Interviewer: What surface of the target does this binder cover?

Designer: The target is endodeoxyribonuclease RUS, and the binder, a nanobody, lies across its N-terminal stretch, several strands, a proline-rich loop and part of a helix. All the structures and binding outcomes here come from computation, not measurement.

Interviewer: The target sequence is: MAVLIEKPCKSVLLPYPNKDLNPNKRLNPHVKAKVFKAAKNEAYTLAEKAGLKGIQQRKLRLLFSPPDRRRRDLDNMHASMKAALDGIALAIGCDDSEFCPIIIDRAPPVKGGSVLVEFYE

The starting nanobody is: QVQLVESGGGLVQAGGSLRLSCAASGFTSDIFYMAWFRRAPGKEREFVAAIVWSNGSTWYTDSVKGRFTISRDHAKNTVSLQMNSLRPEDTAVYYCAALVVSPETGSADYYWGQGTRVTVSA

Structure prediction before any mutation:
Amino acid sequence: MAVLIEKPCKSVLLPYPNKDLNPNKRLNPHVKAKVFKAAKNEAYTLAEKAGLKGIQQRKLRLLFSPPDRRRRDLDNMHASMKAALDGIALAIGCDDSEFCPIIIDRAPPVKGGSVLVEFYE
Amino acid sequence: QVQLVESGGGLVQAGGSLRLSCAASGFTSDIFYMAWFRRAPGKEREFVAAIVWSNGSTWYTDSVKGRFTISRDHAKNTVSLQMNSLRPEDTAVYYCAALVVSPETGSADYYWGQGTRVTVSA
Repeated sequence: MAVLIEKPCKSVLLPYPNKDLNPNKRLNPHVKAKVFKAAKNEAYTLAEKAGLKGIQQRKLRLLFSPPDRRRRDLDNMHASMKAALDGIALAIGCDDSEFCPIIIDRAPPVKGGSVLVEFYE
Repeated sequence: QVQLVESGGGLVQAGGSLRLSCAASGFTSDIFYMAWFRRAPGKEREFVAAIVWSNGSTWYTDSVKGRFTISRDHAKNTVSLQMNSLRPEDTAVYYCAALVVSPETGSADYYWGQGTRVTVSA
């Protein structure tokens, strides 16, 4: 397991994504829409507080600290971040399709879990 | 601002031991984790070990697992790396790093020490 640490231009710490955002989860569409909206609004607020409005960087690193030691599929971890990335893009003033590349890394578990979103030149 | 100062590097024979220490000082936000990295001559900097500040969870790169132990002292804001059964390939400059995250804003900053040299002779 390798953790690449470079100094990002900006970053924000988010809560670990709600398990109902996992793309393998079969949910009532209304329930999923509610969870998605809540995650998007929360990420928007945190991105504003972290001072991300108007930044120009589009290269991201997502550092996942899961809430426990269970194995997790990296593709599903990233897919669960769709709502949060939409919220961050809204706070910045961009579209989440502009985020490229997106680097995905793992860190050890922390209580409650977290995702550090870092922006690079 | 946080400053990190490493100490404990030196020259040691293969099979020997060293203990590195890193003290954090300055104005503080909450430390999220602390880590050791190393850069061997002619190589890129690589991860060695890390410890989550809140719960003490550790992780190690495979080549040092079972030989190196990372530990923390909350009272002194220090992290240590006990390096046992040293090999010539462990020769590198060792860097202390800290991730600090503001609980109010979620803003995160990385801090690096200047490094301490470890040389392991055959």

How do we compare variants?

Designer: Each is built on and judged against the reference, the best design so far, initially the starting nanobody. Numbering runs sequentially along each chain, without an antibody scheme.

Interviewer: What is your best estimate: does N55I+W59R strengthen, weaken or preserve binding?

Designer: Preserves it, by this estimate, and the reference stays. Both changes are in CDR2. Binder W59 rests on target M1, A107 and P108, while arginine keeps P108, lies against R106 and hydrogen-bonds to its backbone. I55 meets target V110, which N55 only grazes. Other contacts form along that loop, but CDR3 loses those with target L13, K49 and L116, so gains and losses may cancel.

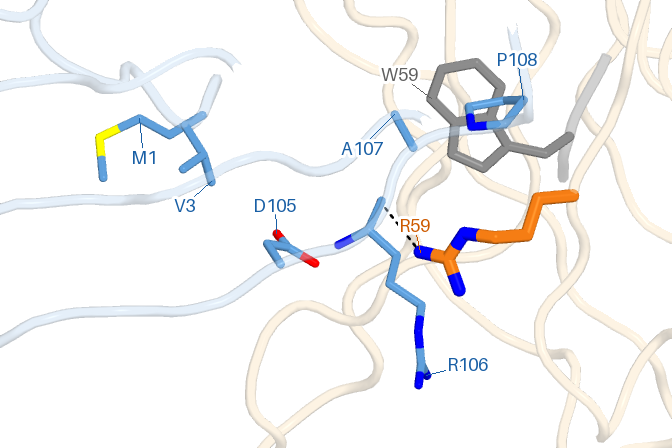
W59R is shown near target M1, R106 and P108, with the old side chain gray, the new one orange and target residues blue. Here and below, any dashes link polar atoms that lie close in one sampled model; the text goes by what most predictions agree on, which may be fewer bonds.

Interviewer: I'm worried V52L+W59F might wreck binding. Should I be?

Designer: Binding is predicted to worsen, yes. In the reference, CDR2's V52 sits against target V110. Leucine may crowd that spot, and phenylalanine offers less surface than tryptophan, but the variant has no reliable pose to confirm either idea.

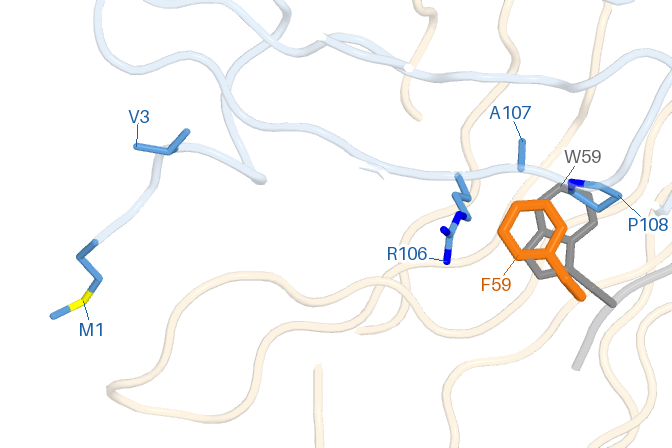
W59F is shown with target M1, V3, A107 and P108.

Interviewer: Is W59F+G106N a poorer binder than the reference?

Designer: Yes, a poorer one in the prediction. G106, in CDR3, makes a backbone-to-backbone hydrogen bond with target L13, so this variant alters contact points in two binder loops. Its placement is uncertain, and I can't separate the effects from this result.

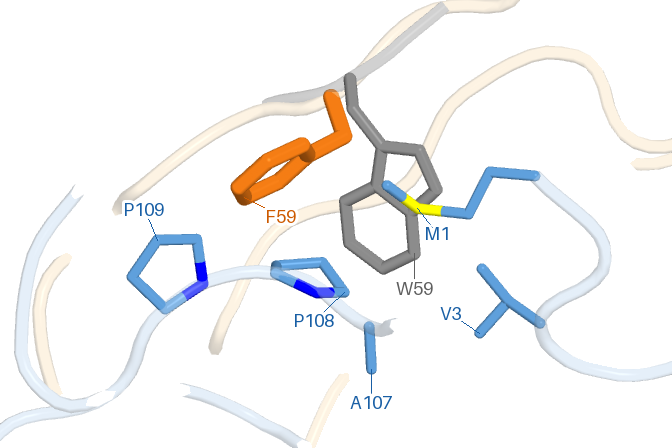
W59F appears beside target M1, A107, P108 and P109.

Interviewer: Claim: V52T+L99G binds better than the reference. Agree or disagree?

Designer: Disagree; it is expected to bind worse. Threonine brings a hydroxyl to the nonpolar contact with target V110, and glycine removes the CDR3 side chain that meets target L116. Both could cost hydrophobic packing, though no dependable pose shows it.

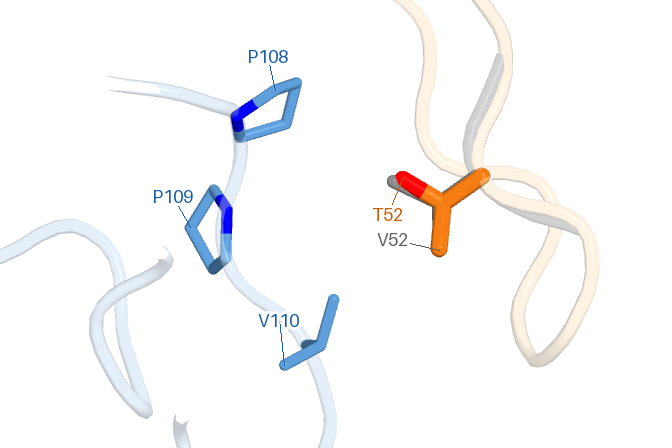
V52T is laid onto the reference's pose near target P108, P109 and V110.

Interviewer: Estimate whether D30S+S107A improves, impairs or maintains binding.

Designer: Likely improves, and this becomes the reference. In CDR3, S107 only brushes target S11 and A50, whereas alanine settles against A50, a small nonpolar partner on the helix. Framework F47 gains target V3 and L4, and binder N55 hydrogen-bonds to the backbone of target P109. Position 30, in CDR1, has no steady contact either way, but may still contribute.

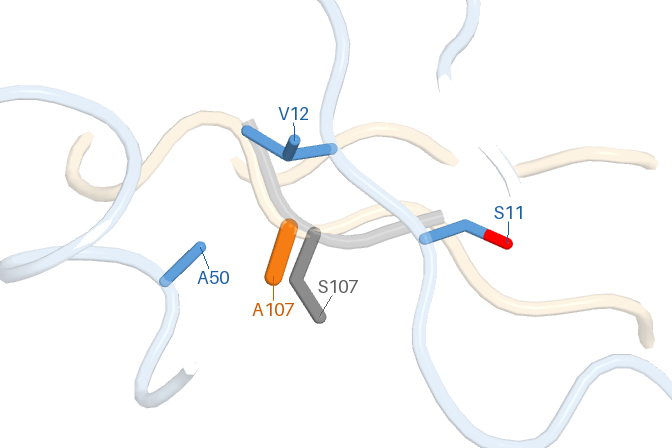
S107A is shown with target S11, V12 and A50.

Interviewer: Would you expect N55Y+T105P to strengthen, weaken or preserve binding?

Designer: Weaken it greatly, by this estimate. N55 has that bond to target P109, and CDR3's T105 leans on target K49. A bulky tyrosine may lose the bond, and proline may distort CDR3, but the variant can't be placed with confidence.

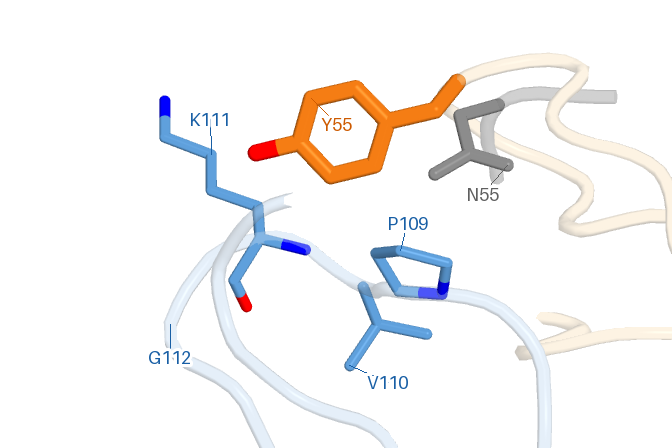
N55Y appears beside target P109, V110, K111 and G112.

Interviewer: Should I worry that W53S+W59F+V101I might ruin binding?

Designer: Yes, it is predicted to be far worse. In this reference W59 touches target M1 and P108 and hydrogen-bonds to the backbone of A2, and phenylalanine has no ring NH to donate. CDR3's V101 contacts target L13, while CDR2's W53 has no steady partner. With no trustworthy pose, any of the three could be responsible.

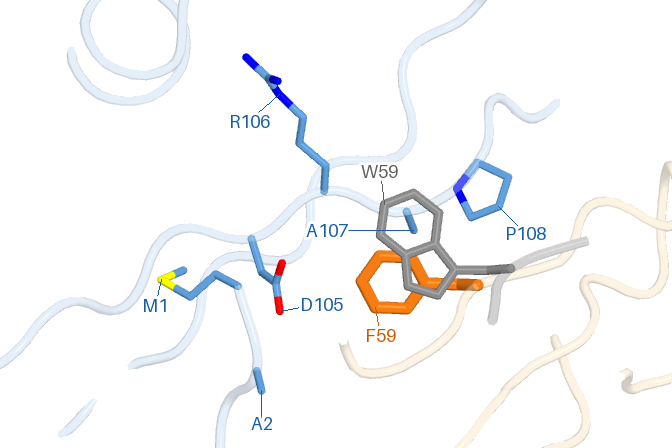
W59F is shown near target M1, A2, A107 and P108.

Interviewer: Is G106N+A107S a poorer binder than the reference?

Designer: No, it is modelled as a better one and becomes the reference. N106 keeps the backbone pairing with target L13, adds a hydrogen bond to that residue's backbone, and reaches target L46. Serine at 107 retains target A50, and binder Y110 picks up target K7. The asparagine plausibly helps, which casts suspicion on W59F in their earlier pairing.

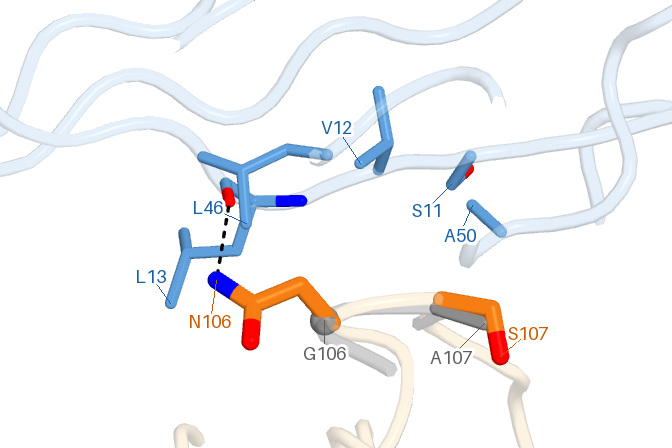
G106N+A107S is shown with target S11, L13, L46 and A50.

Interviewer: Claim: Y33T+W59E+N106L is a better binder. Do you agree?

Designer: I disagree; its computed binding is much worse. CDR1's Y33 lies against target L4 and L63 and hydrogen-bonds to S65, a reach threonine probably lacks. Glutamate puts charge into W59's largely nonpolar site, and leucine lacks N106's amide. These are inferences, since the new pose is unresolved.

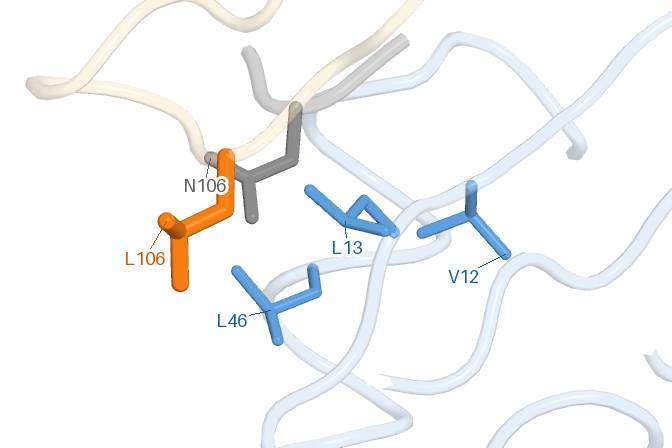
N106L appears with target V12, L13 and L46.

Interviewer: Does E104A+S107A+D109T improve, impair or maintain binding, in your estimation?

Designer: Likely improves, so all three CDR3 changes enter the reference. The contacts don't explain it: position 104 still skims target K49, 107 still meets target A50, 109 still has no steady partner, and binder Y110 loses target K7. Removing two negative charges might help.

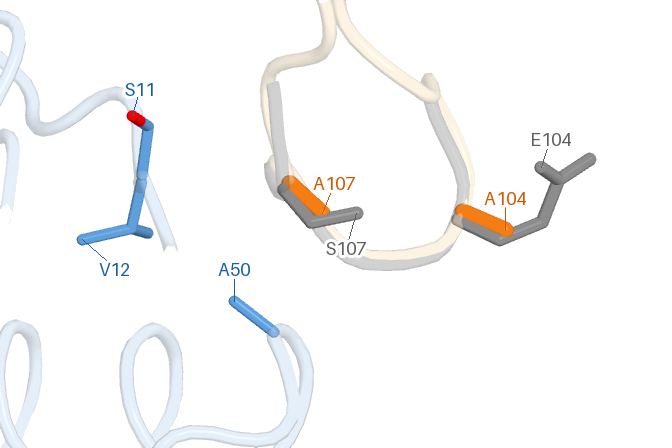
S107A and E104A are shown with target S11, V12 and A50.

Interviewer: Your best estimate for I31T+W59F+A104V: stronger, weaker or preserved binding?

Designer: Much weaker, by this estimate. F59 keeps target P108 but gives up tryptophan's contacts with M1 and L4 and its bond to the A2 backbone. CDR1's position 31 still lacks a steady contact, and 104 still only grazes target K49. Although binder Y110 gains target L4, the losses at 59 seem the likeliest cause.

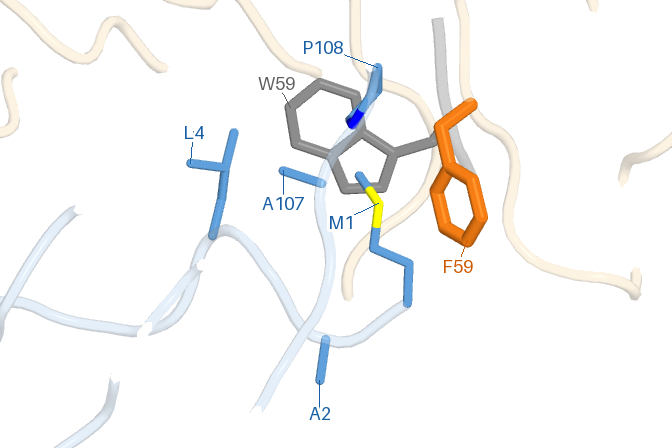
W59F is shown among target M1, A2, L4 and P108.

Interviewer: I'm concerned V52F+Y110A might spoil binding. Should I be?

Designer: Yes, a large drop is predicted. F52 keeps valine's partners, target P108 and V110, and adds A107, while binder W59 and L99 also gain contacts. But alanine at CDR3's 110 loses target P8, and binder Y33 loses its bond to target S65. Those losses may outweigh the extra packing.

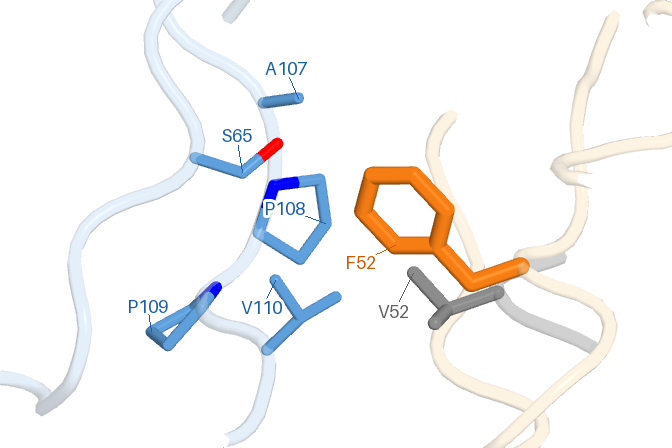
V52F appears with target S65, A107, P108 and V110.

Interviewer: Is Y33F+W53S+W59F a poorer binder than the reference?

Designer: Yes, far poorer as modelled. Positions 33 and 59 stay aromatic but lose the groups that hydrogen-bond to target S65 and A2. Rings alone may be insufficient, or W53 may support CDR2's shape. There is no credible pose to settle it.

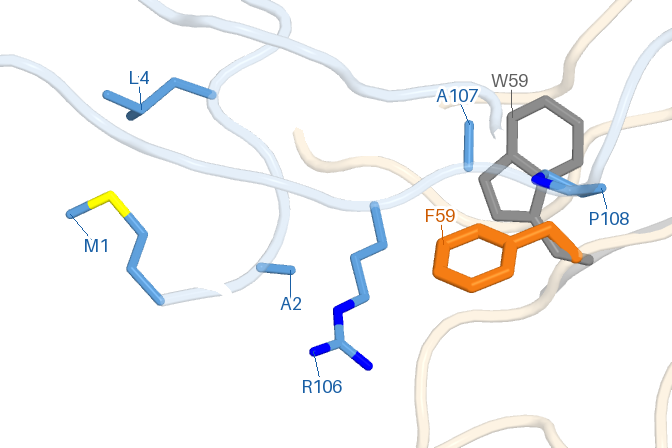
W59F is shown beside target M1, A2, L4 and P108.

Interviewer: Claim: S57P+N106F+Y110R beats the reference. Agree or disagree?

Designer: Disagree; predicted binding is far worse. CDR2's S57 rests on target P108, and proline could strain the binder's backbone there. Phenylalanine can't supply N106's side-chain hydrogen bonding, and arginine replaces a ring against target P8 with a flexible, charged group. The variant's own contacts are uncertain.

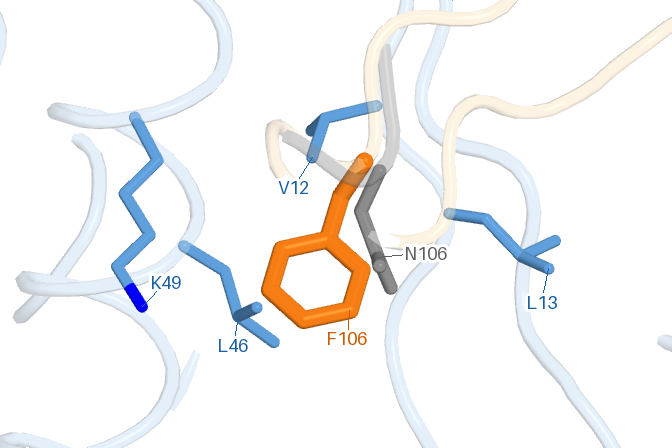
N106F is laid onto the reference's pose near target V12, L13, L46 and K49.

Interviewer: Estimate whether Y33L+N55T+W59F improves, impairs or maintains binding.

Designer: Likely impairs it severely. The three original residues hydrogen-bond to target S65 and the backbones of P109 and A2, respectively. Leucine and phenylalanine side chains can't do that, and threonine may be too short, though no firm pose backs this reading.

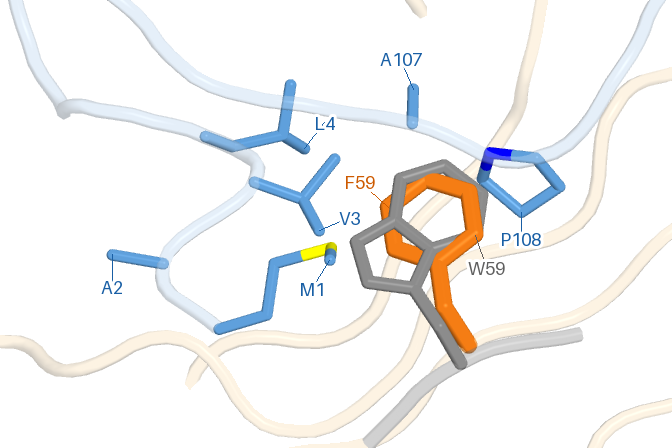
W59F appears near target M1, A2, V3, L4 and P108.

Interviewer: By your best estimate, does S30D+N106G strengthen, weaken or preserve binding?

Designer: Weakens it sharply, by this estimate. Glycine keeps the backbone pairing with target L13 but loses the additional hydrogen bond and the L46 contact, while binder L99 gains target L116. That fits a useful role for N106, although the charge restored at 30 could matter even without a steady contact.

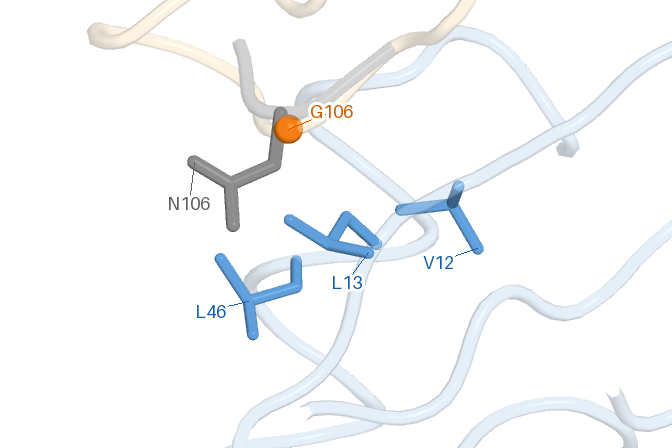
N106G is shown with target V12, L13 and L46.

Interviewer: Which design comes out best overall?

Designer: The one carrying D30S+E104A+G106N+S107A+D109T relative to the start. It is predicted to bind far better than the starting nanobody, with a confidently modelled interface.

Its sequence is: QVQLVESGGGLVQAGGSLRLSCAASGFTSSIFYMAWFRRAPGKEREFVAAIVWSNGSTWYTDSVKGRFTISRDHAKNTVSLQMNSLRPEDTAVYYCAALVVSPATNAATYYWGQGTRVTVSA

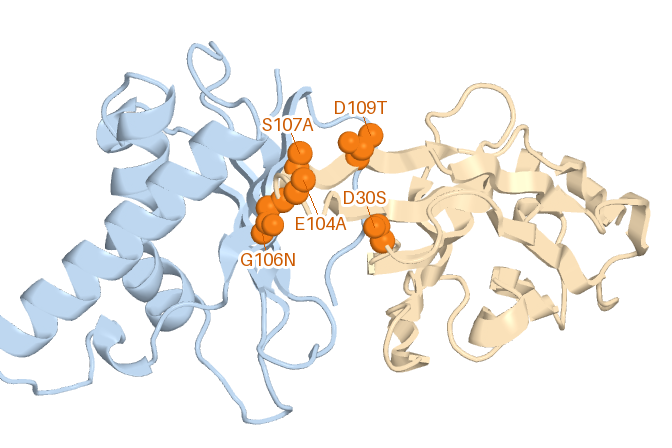
The whole final complex is shown with the target pale blue, the binder pale orange and side chains that differ from the start as orange spheres.

Interviewer: So what does this target want from a binder?

Designer: The predictions favor side chains that both pack and hydrogen-bond: tryptophan at 59 against the target's N-terminus and P108, tyrosine at 33 against target L4, L63 and S65, and asparagine at 106 against target L13 and L46. Around them, they favor valine at 52 and asparagine at 55 on the target's proline-rich loop, a small residue at 107 beside target A50, and tyrosine at 110 on target P8. The binder's framework takes part too, with F37 and F47 on target L4 and a salt bridge from R45 to target E6.

They disfavor phenylalanine at 59, since every variant carrying it falls behind, although arginine there is tolerated alongside N55I. Variants that enlarge V52, replace Y33 or put a large hydrophobic residue at 106 also fare poorly. Because the changes always come in combination, each preference for a single position remains an inference.